# Antibody swaps against a VRR-NUC domain-containing protein

Target, a VRR-NUC domain-containing protein from Bacillota: MRESTLERRLEREVRRLGGKAPKWVSPGNRGVPDRLVILPGGRTVYVELKAPGKPLQPLQRKWAKTLQELGHEVYKIDSNDDIDRFIAEVSGKAGDAR

Starting antibody Fv, with heavy (HC) and light (LC) chains each numbered sequentially: VH: QVQLQESGPGLVKPSETLSLTCTVSGFSINESLWHWVRQAPGKGLEWLGVIYNRGNTFYNTPFTSRLTISVDTSKNQFSLKLSSVTAADTAVYYCARLYDGSLAHWGQGTLVTVSS VL: EIVLTQSPDFQSVTPKEKVTITCRASQSDDGQLHWYQQKPDQSPKLLIKHDSELVSGIPSRFSGSGSGTDFTLTINSLEAEDAATYYCQQQDVLTGTFGQGTKLEIK

Predicted structure:
Amino acid sequence: MRESTLERRLEREVRRLGGKAPKWVSPGNRGVPDRLVILPGGRTVYVELKAPGKPLQPLQRKWAKTLQELGHEVYKIDSNDDIDRFIAEVSGKAGDAR
Amino acid sequence: QVQLQESGPGLVKPSETLSLTCTVSGFSINESLWHWVRQAPGKGLEWLGVIYNRGNTFYNTPFTSRLTISVDTSKNQFSLKLSSVTAADTAVYYCARLYDGSLAHWGQGTLVTVSS
Amino acid sequence: EIVLTQSPDFQSVTPKEKVTITCRASQSDDGQLHWYQQKPDQSPKLLIKHDSELVSGIPSRFSGSGSGTDFTLTINSLEAEDAATYYCQQQDVLTGTFGQGTKLEIK
């Protein structure tokens, strides 16, 4: 599975939740997560997309830890199963009509 | 190998609640999204809903008022309850596992008949 | 809300023929489409995922193609065991939609 296929699927699934998943680029700050997932209700989370089986690089791990210590959510996605779990987690609804 | 098996009463009276359980073996129920699909006799497949690990559930729109899907992690099972049934709810009910974006694993199905 | 419409609803076919089944989505949303085979009194079996990816263990005479709103399942050189009902499906994380099905029978 190519990373670009996962990117398109993530964007589509987030759009179905009423959100957006733009690329995030921070010049001068290598290793930031490459996506912001912006959801209704003011929730924004960070996502690292990787080709299947690719680990986070050291700078990416540092940024993920820093963001988490500041109270932000960071997810790594490297498979369709990761997308499935991520979307189910951030949708936030249980047992109720949508 | 993941195996799914539906179980429950095969006959339910109108206006009562249809209740089914799917027993999952060979895989932890905590690690996937689990679906219910049904098929009325001679008809097509109809997606009902999905549950994830922590009890997060999502239902097909026509069923939102009548359908409850739940998980019992200690038994590695998930369940379906459909309230206020009519003859239109007579169907074969399947449980299925979402894997790699598609429904890759299915139970054998169980027929539930709604009749007086 | 996406509706999947298959064509034809029913087809009587001869072994060795090439068979084509179509699935049209009511909206283009870059979703991926899956194909299932269901034989009488059996559970559906996944054949093709992600538009065109053949599932491991499925015979190579099956293929999927298409994108956007128009999708096709092809059986190249039909065998008697392929008599079944075929469904297209769009499975999003939180919702799923099946086509109405296409029944193939052997003459």
């Amino acid at each position: 599975m190519r990373e670009s296929t996962l990117e398109r699927r993530l964007e589509r699934e987030v759009r179905r939740l009423g959100g957006k998943a733009p690329k995030w680029v921070s010049p001068g700050n290598r290793g930031v997560p490459d996506r912001l997932v912006i959801l209704p209700g003011g929730r924004t989370v960070y996502v690292e997309l990787k080709a299947p089986g690719k680990p986070l690089q050291p700078l990416q791990r540092k940024w993920a830890k820093t963001l988490q210590e500041l109270g932000h959510e960071v997810y790594k996605i490297d498979s369709n199963d990761d997308i499935d779990r991520f979307i189910a987690e951030v949708s936030g609804k249980a047992g109720d009509a949508r | 190998q993941v195996q799914l098996q539906e179980s429950g009463p095969g006959l339910v009276k109108p206006s009562e609640t249809l209740s089914l359980t799917c027993t999952v073996s060979g895989f932890s129920i905590n690690e996937s999204l689990w679906h219910w699909v049904r098929q009325a006799p001679g008809k097509g497949l109809e997606w009902l809903g999905v549950i994830y690990n922590r009890g997060n559930t999502f239902y097909n729109t026509p069923f939102t008022s009548r359908l409850t899907i739940s998980v019992d992690t200690s038994k590695n099972q998930f369940s379906l309850k459909l309230s206020s049934v009519t003859a239109a709810d007579t169907a074969v009910y399947y449980c299925a596992r979402l894997y790699d974006g598609s429904l890759a694993h299915w139970g054998q199905g169980t027929l539930v008949t709604v009749s007086s | 809300e996406i509706v999947l419409t298959q064509s034809p609803d029913f087809q009587s076919v001869t072994p060795k023929e090439k068979v084509t089944i179509t699935c049209r989505a009511s909206q283009s949303d870059d979703g991926q489409l899956h194909w299932y085979q269901q034989k009488p009194d059996q559970s559906p079996k996944l054949l093709i995922k992600h538009d065109s990816e053949l599932v491991s263990g499925i015979p190579s005479r099956f293929s999927g193609s298409g994108s956007g709103t128009d999708f096709t399942l092809t059986i190249n050189s039909l065998e008697a065991e392929d008599a079944a009902t075929y469904y297209c499906q769009q499975q999003d994380v939180l919702t799923g939609t099946f086509g109405q099905g296409t029944k193939l029978e052997i003459k």

Every structure and change in binding here is computed, not measured.

## The light chain near target Arg12

Problem 1. LC Gly31 has no steady target contact. With alanine in its place, does the antibody bind more tightly?

Solution. Yes, tighter binding is predicted, and this variant becomes the template for further swaps. LC Ala31 rests against target Arg12, while the LC Asp29 backbone and LC Thr95 gain hydrogen bonds to target Arg12 and Arg16, respectively. The methyl group probably adds packing and steadies the loop.

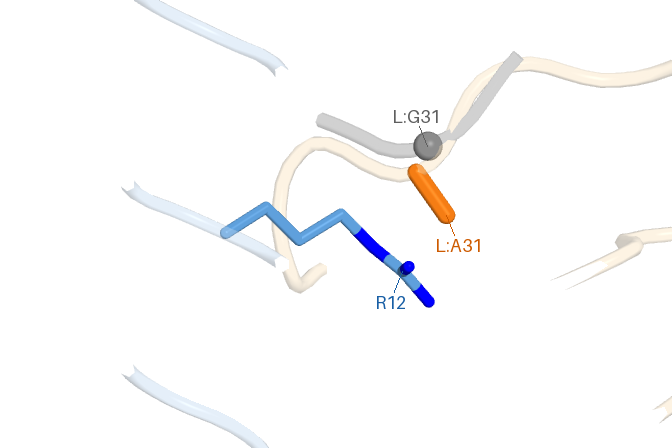
Alanine in place of LC Gly31 beside target Arg12, with the old residue gray, the new orange and the target blue. In every panel, a dashed line is a polar contact in that particular model; the text goes by what most predictions agree on, which may be fewer bonds.

## The heavy chain along target residues 80 to 91

Problem 2. HC Tyr52 lies against target Arg85 and Ala88, and HC Phe58 against target Ser91. Does isoleucine in place of Tyr52, with leucine in place of Phe58, affect binding?

Solution. It seems to: predicted binding weakens sharply. No reliable bound structure emerges, so contacts cannot show which lost ring matters.

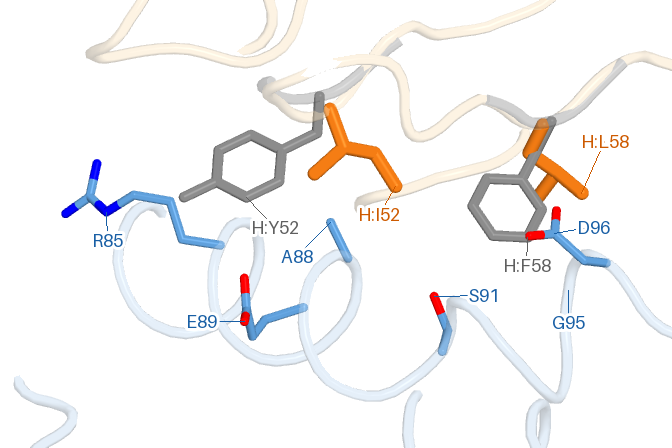
HC Ile52 and Leu58, overlaid on the template near target Arg85, Ala88 and Ser91.

Problem 3. HC Asp100 hydrogen-bonds to target Asn80 and, through its backbone, target Asp81. How does serine in its place, with leucine in place of HC Phe58 beside target Ser91, alter recognition?

Solution. Modelled recognition worsens greatly, leaving the antibody's placement uncertain. HC Leu58 recurs from the previous round, making it a suspect, though serine may also bond less well.

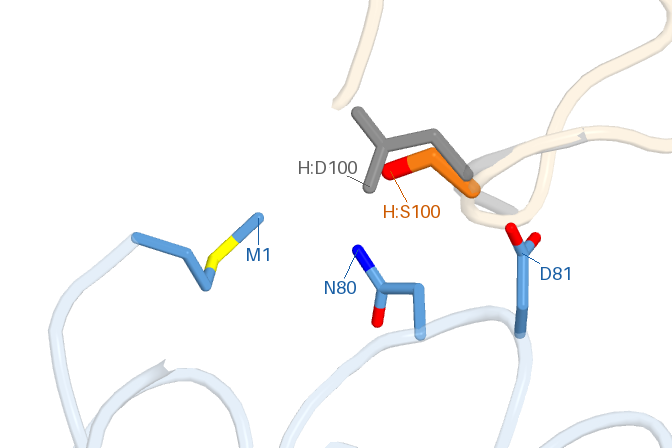
HC Ser100, overlaid on the template near target Asn80 and Asp81.

Problem 4. Consider arginine in place of HC Tyr52 and tyrosine in place of HC Phe58, the rings covering target Arg85, Ala88 and Ser91. Worth it?

Solution. Probably not; binding is predicted to fall steeply. No convincing complex forms. Repulsion from target Arg85 or crowding by the added hydroxyl could contribute.

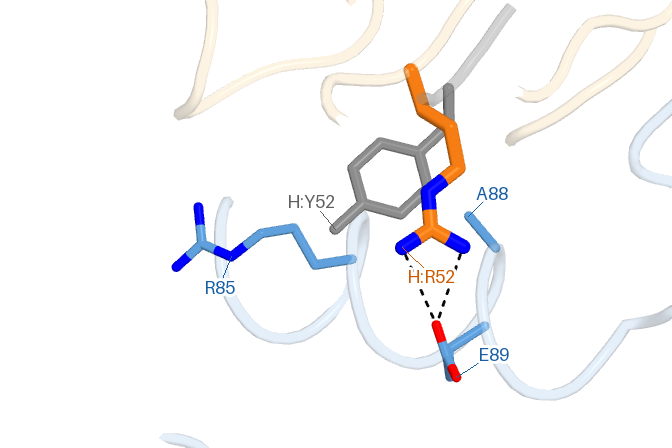
HC Arg52 near target Arg85, Ala88 and Glu89.

Problem 5. HC Asn53 makes no lasting contact, and HC Leu98 leans on target Asp84. Would glycine in place of Asn53 and isoleucine in place of Leu98 leave binding unaffected?

Solution. No, predicted binding rises, and both swaps join the template. HC Gly53 has no steady partner and HC Ile98 only grazes target Asp84. Elsewhere, HC Phe58 replaces HC Leu33 against target Ala88, LC His50 meets target Met1, and the LC Asp30 backbone bonds to target Arg12. LC Asp29 loses a salt bridge and LC Thr95 a hydrogen bond. The benefit may come indirectly, from loops settling differently.

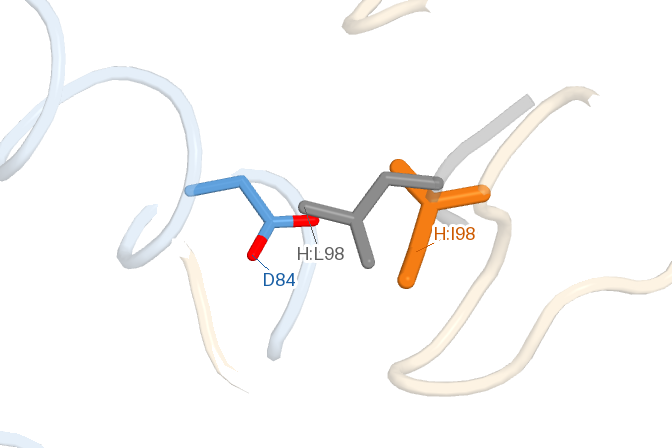
HC Ile98 beside target Asp84.

## Both chains around the target's helices

Problem 6. HC Asn56 hydrogen-bonds to the target Ala88 backbone. LC Val93 nestles among target Glu13, Asp84 and Ile87, its backbone bonding to that glutamate. With lysine in place of Asn56 and asparagine in place of Val93, should we expect improvement?

Solution. No, expect a large decline. The model finds no dependable fit. Lysine may forfeit the hydrogen bond, and polar asparagine may suit valine's niche poorly.

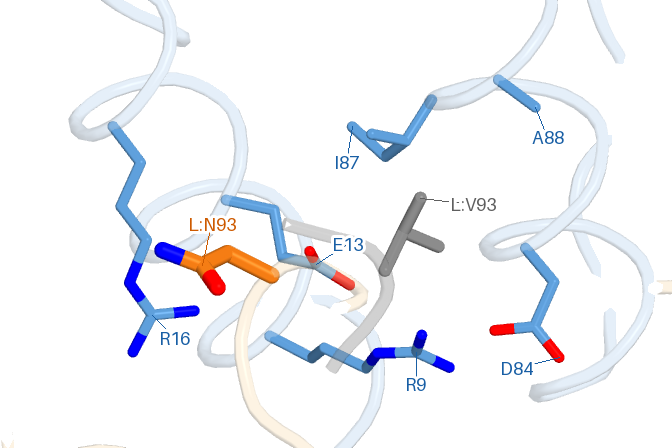
LC Asn93, overlaid on the template near target Glu13, Asp84 and Ile87.

Problem 7. LC Asp92 forms salt bridges with target Arg9, Arg12 and Arg16 but sits near negative target Glu13, which LC Val93 also touches. Does tyrosine in place of Asp92, with tryptophan in place of Val93, tighten binding?

Solution. No, far weaker binding is predicted, with no trustworthy arrangement. Two large rings may overfill this space.

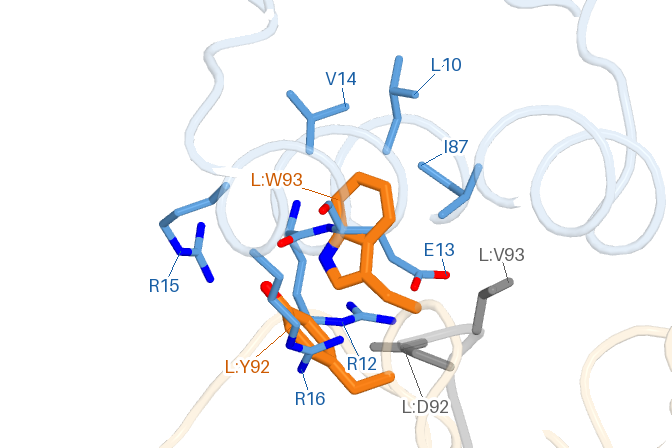
LC Tyr92 and Trp93, overlaid on the template near target Arg12, Glu13 and Arg16.

Problem 8. HC Leu33 contacts target Asp84 and Arg85, while HC Gly101 brushes target Asn80. Does tryptophan in place of Leu33, with leucine in place of Gly101, affect binding?

Solution. Apparently so: computed binding weakens greatly. The complex is unresolved, perhaps because added bulk holds the target away.

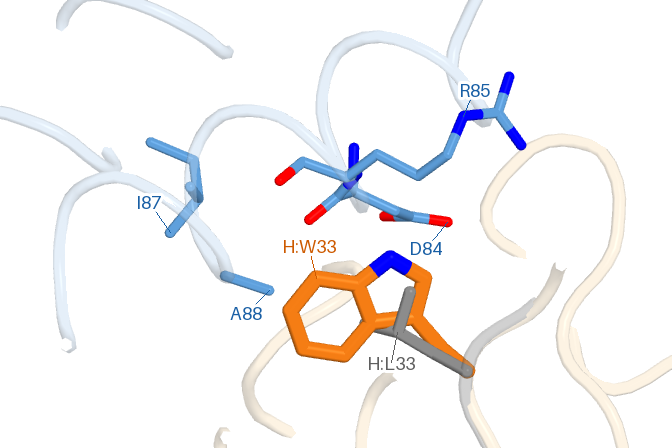
HC Trp33, overlaid on the template near target Asp84, Arg85 and Ala88.

Problem 9. HC Tyr52 now touches target Arg85, Ala88 and Glu89, hydrogen-bonding to the last. How does aspartate in its place alter recognition?

Solution. Predicted recognition is essentially unchanged, and the template keeps tyrosine. HC Asp52 touches only target Ala88, so the ring seems dispensable. That adds to the suspicion that changing HC Phe58 contributes to the earlier losses.

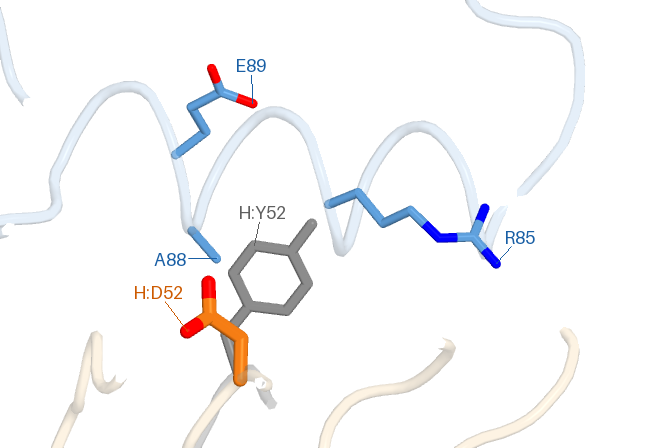
HC Asp52 near target Arg85, Ala88 and Glu89.

Problem 10. The HC Glu31 backbone bonds to target Arg85, and HC Ile98 skims target Asp84. Is lysine in place of Glu31, with aspartate in place of Ile98, worthwhile?

Solution. Probably not; a steep fall in binding is predicted. No clear structure results, but the new aspartate could repel target Asp84, and the lysine target Arg85.

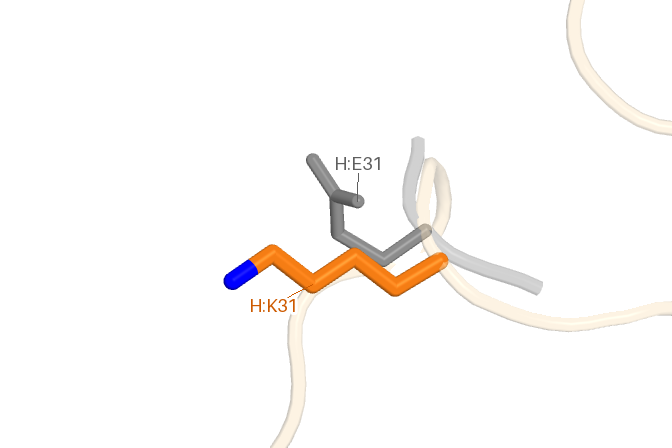
HC Lys31, overlaid on the template with no target residue close enough to draw.

Problem 11. LC Asp92 pairs with target Arg9, Arg12 and Arg16 near Glu13, and LC Thr95 rests on target Arg16. Would asparagine in place of Asp92 and serine in place of Thr95 leave binding unaffected?

Solution. No, modelled binding rises, and the template takes both swaps. LC Asn92 hydrogen-bonds to target Arg12 and lies against target Arg16, to which LC Ser95 bonds. LC Asp29 regains its salt bridge with target Arg12, although LC Asp30 and Leu94 lose contacts. A neutral amide may relieve repulsion from target Glu13, but neither swap is tested alone.

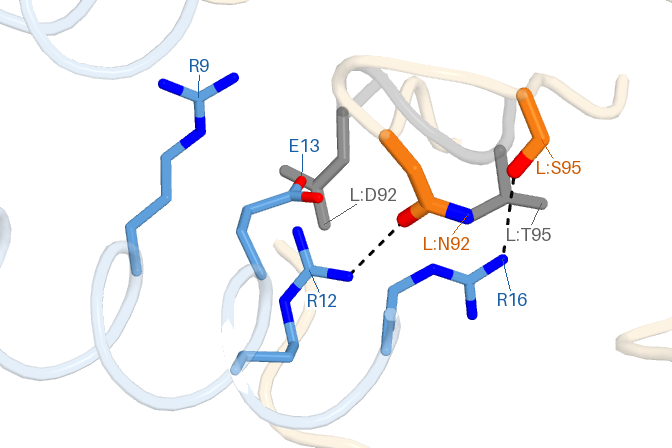
LC Asn92 and Ser95 with target Arg9, Arg12, Glu13 and Arg16.

Problem 12. HC Asn56 bonds to the target Ala88 backbone and touches target Lys93; LC Ala31 meets target Arg12. Should arginine in place of Asn56 and serine in place of Ala31 improve the antibody?

Solution. No, expect a marked decline. HC Arg56 touches target Gly92 instead. LC Ser31 hydrogen-bonds to target Arg12, but the LC Asp29 salt bridge and LC Ser95 hydrogen bond disappear. The lost bonds plausibly outweigh the new one.

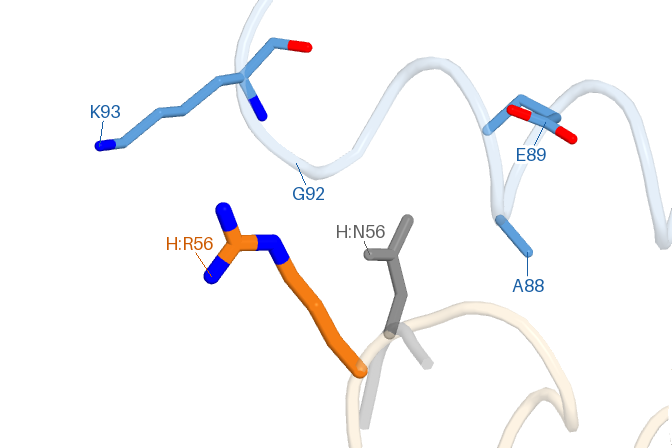
HC Arg56 near target Ala88, Gly92 and Lys93.

Problem 13. LC Asp30 grazes target Arg12, while LC Asn92 bonds to it and touches target Arg16. Does tyrosine in place of Asp30, with glutamine in place of Asn92, give tighter binding?

Solution. No, weaker binding is predicted. The LC Tyr30 backbone bonds to target Arg12, but LC Gln92 keeps only the packing against target Arg16, and LC Asp29 loses its salt bridge. Glutamine may be too long to position its amide well.

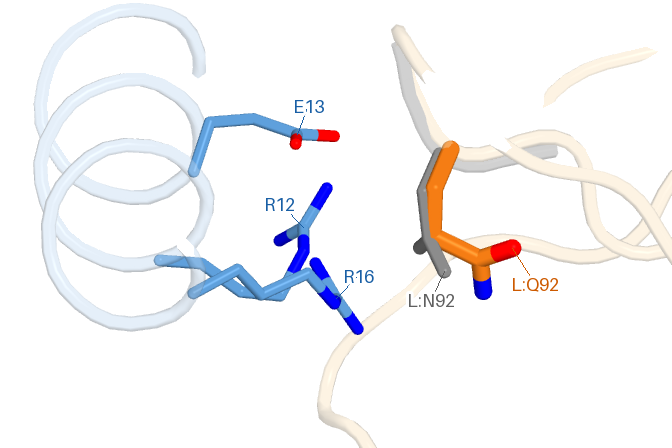
LC Gln92 near target Arg12, Glu13 and Arg16.

Problem 14. The HC Glu31 backbone bonds to target Arg85, and HC Leu33 spans target Asp84, Arg85 and Ala88. Does aspartate in place of Glu31, with tyrosine in place of Leu33, affect binding?

Solution. It seems to: predicted binding weakens severely, without a credible complex. As in round 8, a ring at HC position 33 may be too bulky.

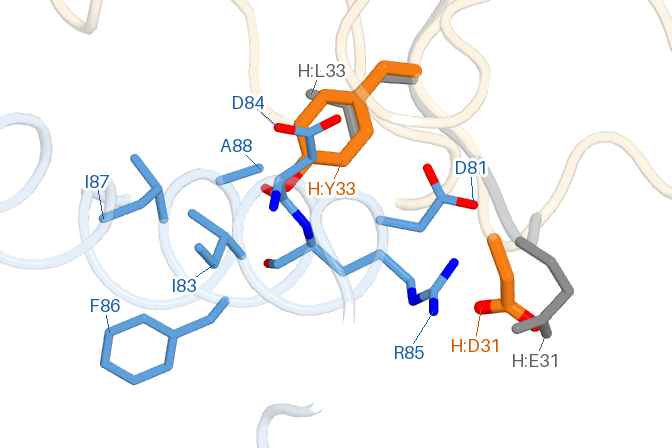
HC Asp31 and Tyr33, overlaid on the template near target Asp84, Arg85 and Ala88.

Problem 15. LC Ala31 and Asn92 both contact target Arg12. How do glycine in place of Ala31 and aspartate in place of Asn92 alter recognition?

Solution. Computed recognition worsens. LC Gly31 scarcely reaches target Arg12, and HC Tyr52 leaves target Glu89. LC Asp92 restores salt bridges to target Arg12 and Arg16, but these apparently cannot offset lost packing and renewed repulsion from target Glu13.

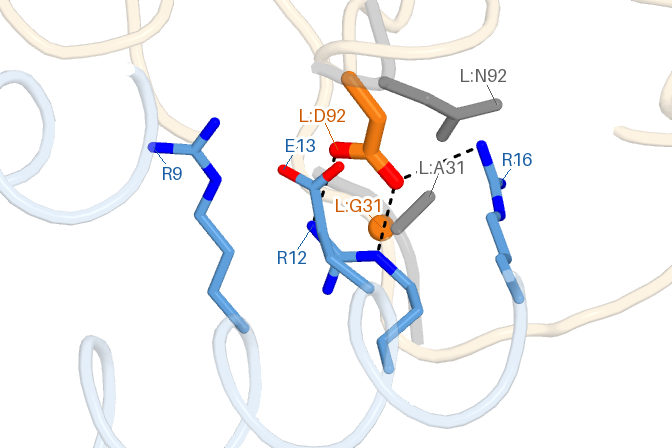
LC Gly31 and Asp92 with target Arg12, Glu13 and Arg16.

## The third loops of both chains

Problem 16. HC Asp100 bonds to target Asn80 and Asp81, and LC Asn92 to target Arg12. Is tyrosine in place of Asp100, with histidine in place of Asn92, worth trying?

Solution. Probably not; binding is predicted to drop sharply. The bound geometry is uncertain, and either ring might disrupt hydrogen bonding.

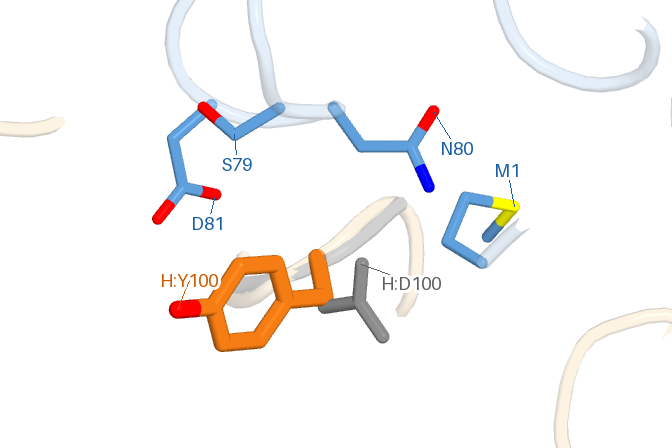
HC Tyr100, overlaid on the template near target Asn80 and Asp81.

Problem 17. HC Asp100 holds target Asn80 and Asp81, while LC Val93 contacts target Glu13, Asp84 and Ile87. Would tyrosine in place of Asp100 and isoleucine in place of Val93 leave binding unaffected?

Solution. No, predicted binding drops greatly, again without a reliable fit. The recurring tyrosine is suspect, although even isoleucine's extra carbon might crowd its site.

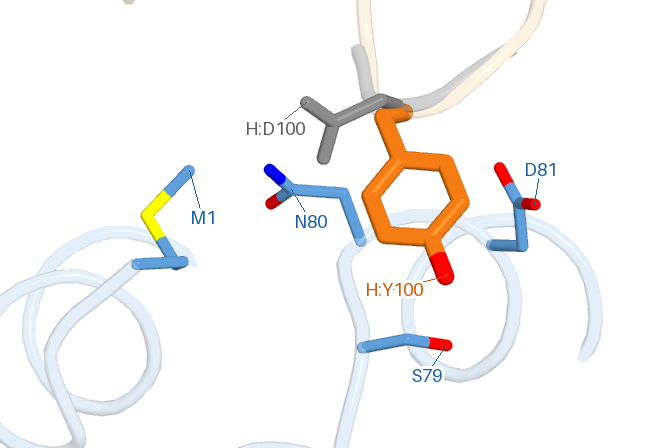
HC Tyr100, overlaid on the template near target Met1, Asn80 and Asp81.

Problem 18. HC Gly101 lightly touches target Arg9, Asn80 and Asp84; LC Val93 meets target Glu13, Asp84 and Ile87. Should tyrosine in place of Gly101 and tryptophan in place of Val93 bring improvement?

Solution. No, expect a large decline. The model cannot place the antibody securely, possibly because these sites lack room for rings.

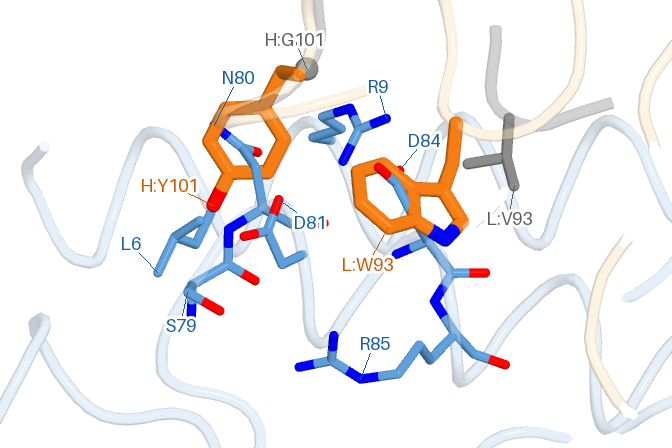
HC Tyr101 and LC Trp93, overlaid on the template near target Arg9, Asn80 and Asp84.

## What this target wants

The best design is the round 11 template, carrying HC Gly53 and Ile98 with LC Ala31, Asn92 and Ser95: VH: QVQLQESGPGLVKPSETLSLTCTVSGFSINESLWHWVRQAPGKGLEWLGVIYGRGNTFYNTPFTSRLTISVDTSKNQFSLKLSSVTAADTAVYYCARIYDGSLAHWGQGTLVTVSS VL: EIVLTQSPDFQSVTPKEKVTITCRASQSDDAQLHWYQQKPDQSPKLLIKHDSELVSGIPSRFSGSGSGTDFTLTINSLEAEDAATYYCQQQNVLSGTFGQGTKLEIK

It is predicted to bind far better than the starting antibody, with moderate confidence in the modelled interface.

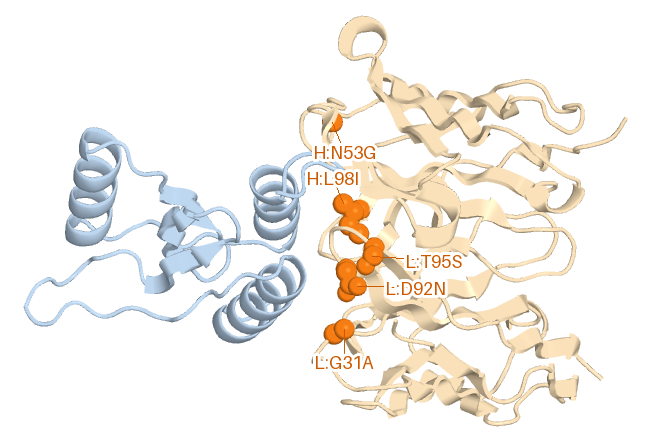
The final complex, target pale blue and antibody pale orange, with changed side chains as orange spheres.

Around target Arg12 and Arg16, the predictions favor compact residues: alanine at LC 31, the only gain isolated by a single swap, and neutral hydrogen-bonding LC Asn92 and Ser95, with LC Asp29 supplying the salt bridge.

Along target Asp84 to Ser91, they favor modest aliphatic side chains at HC 33 and 98 and LC 93 and 94, alongside HC Phe58, with HC Gly53 in the neighboring loop segment. They also favor keeping short, polar HC Asn56 and Asp100 for hydrogen bonds to target Ala88 and Asn80. HC 52 tolerates aspartate.

They disfavor extra bulk at HC 33, 100 and 101 or LC 92 and 93, long positive side chains at HC 56, and negative charge facing target Glu13 or Asp84. These cautions come from paired swaps, so each remains an inference.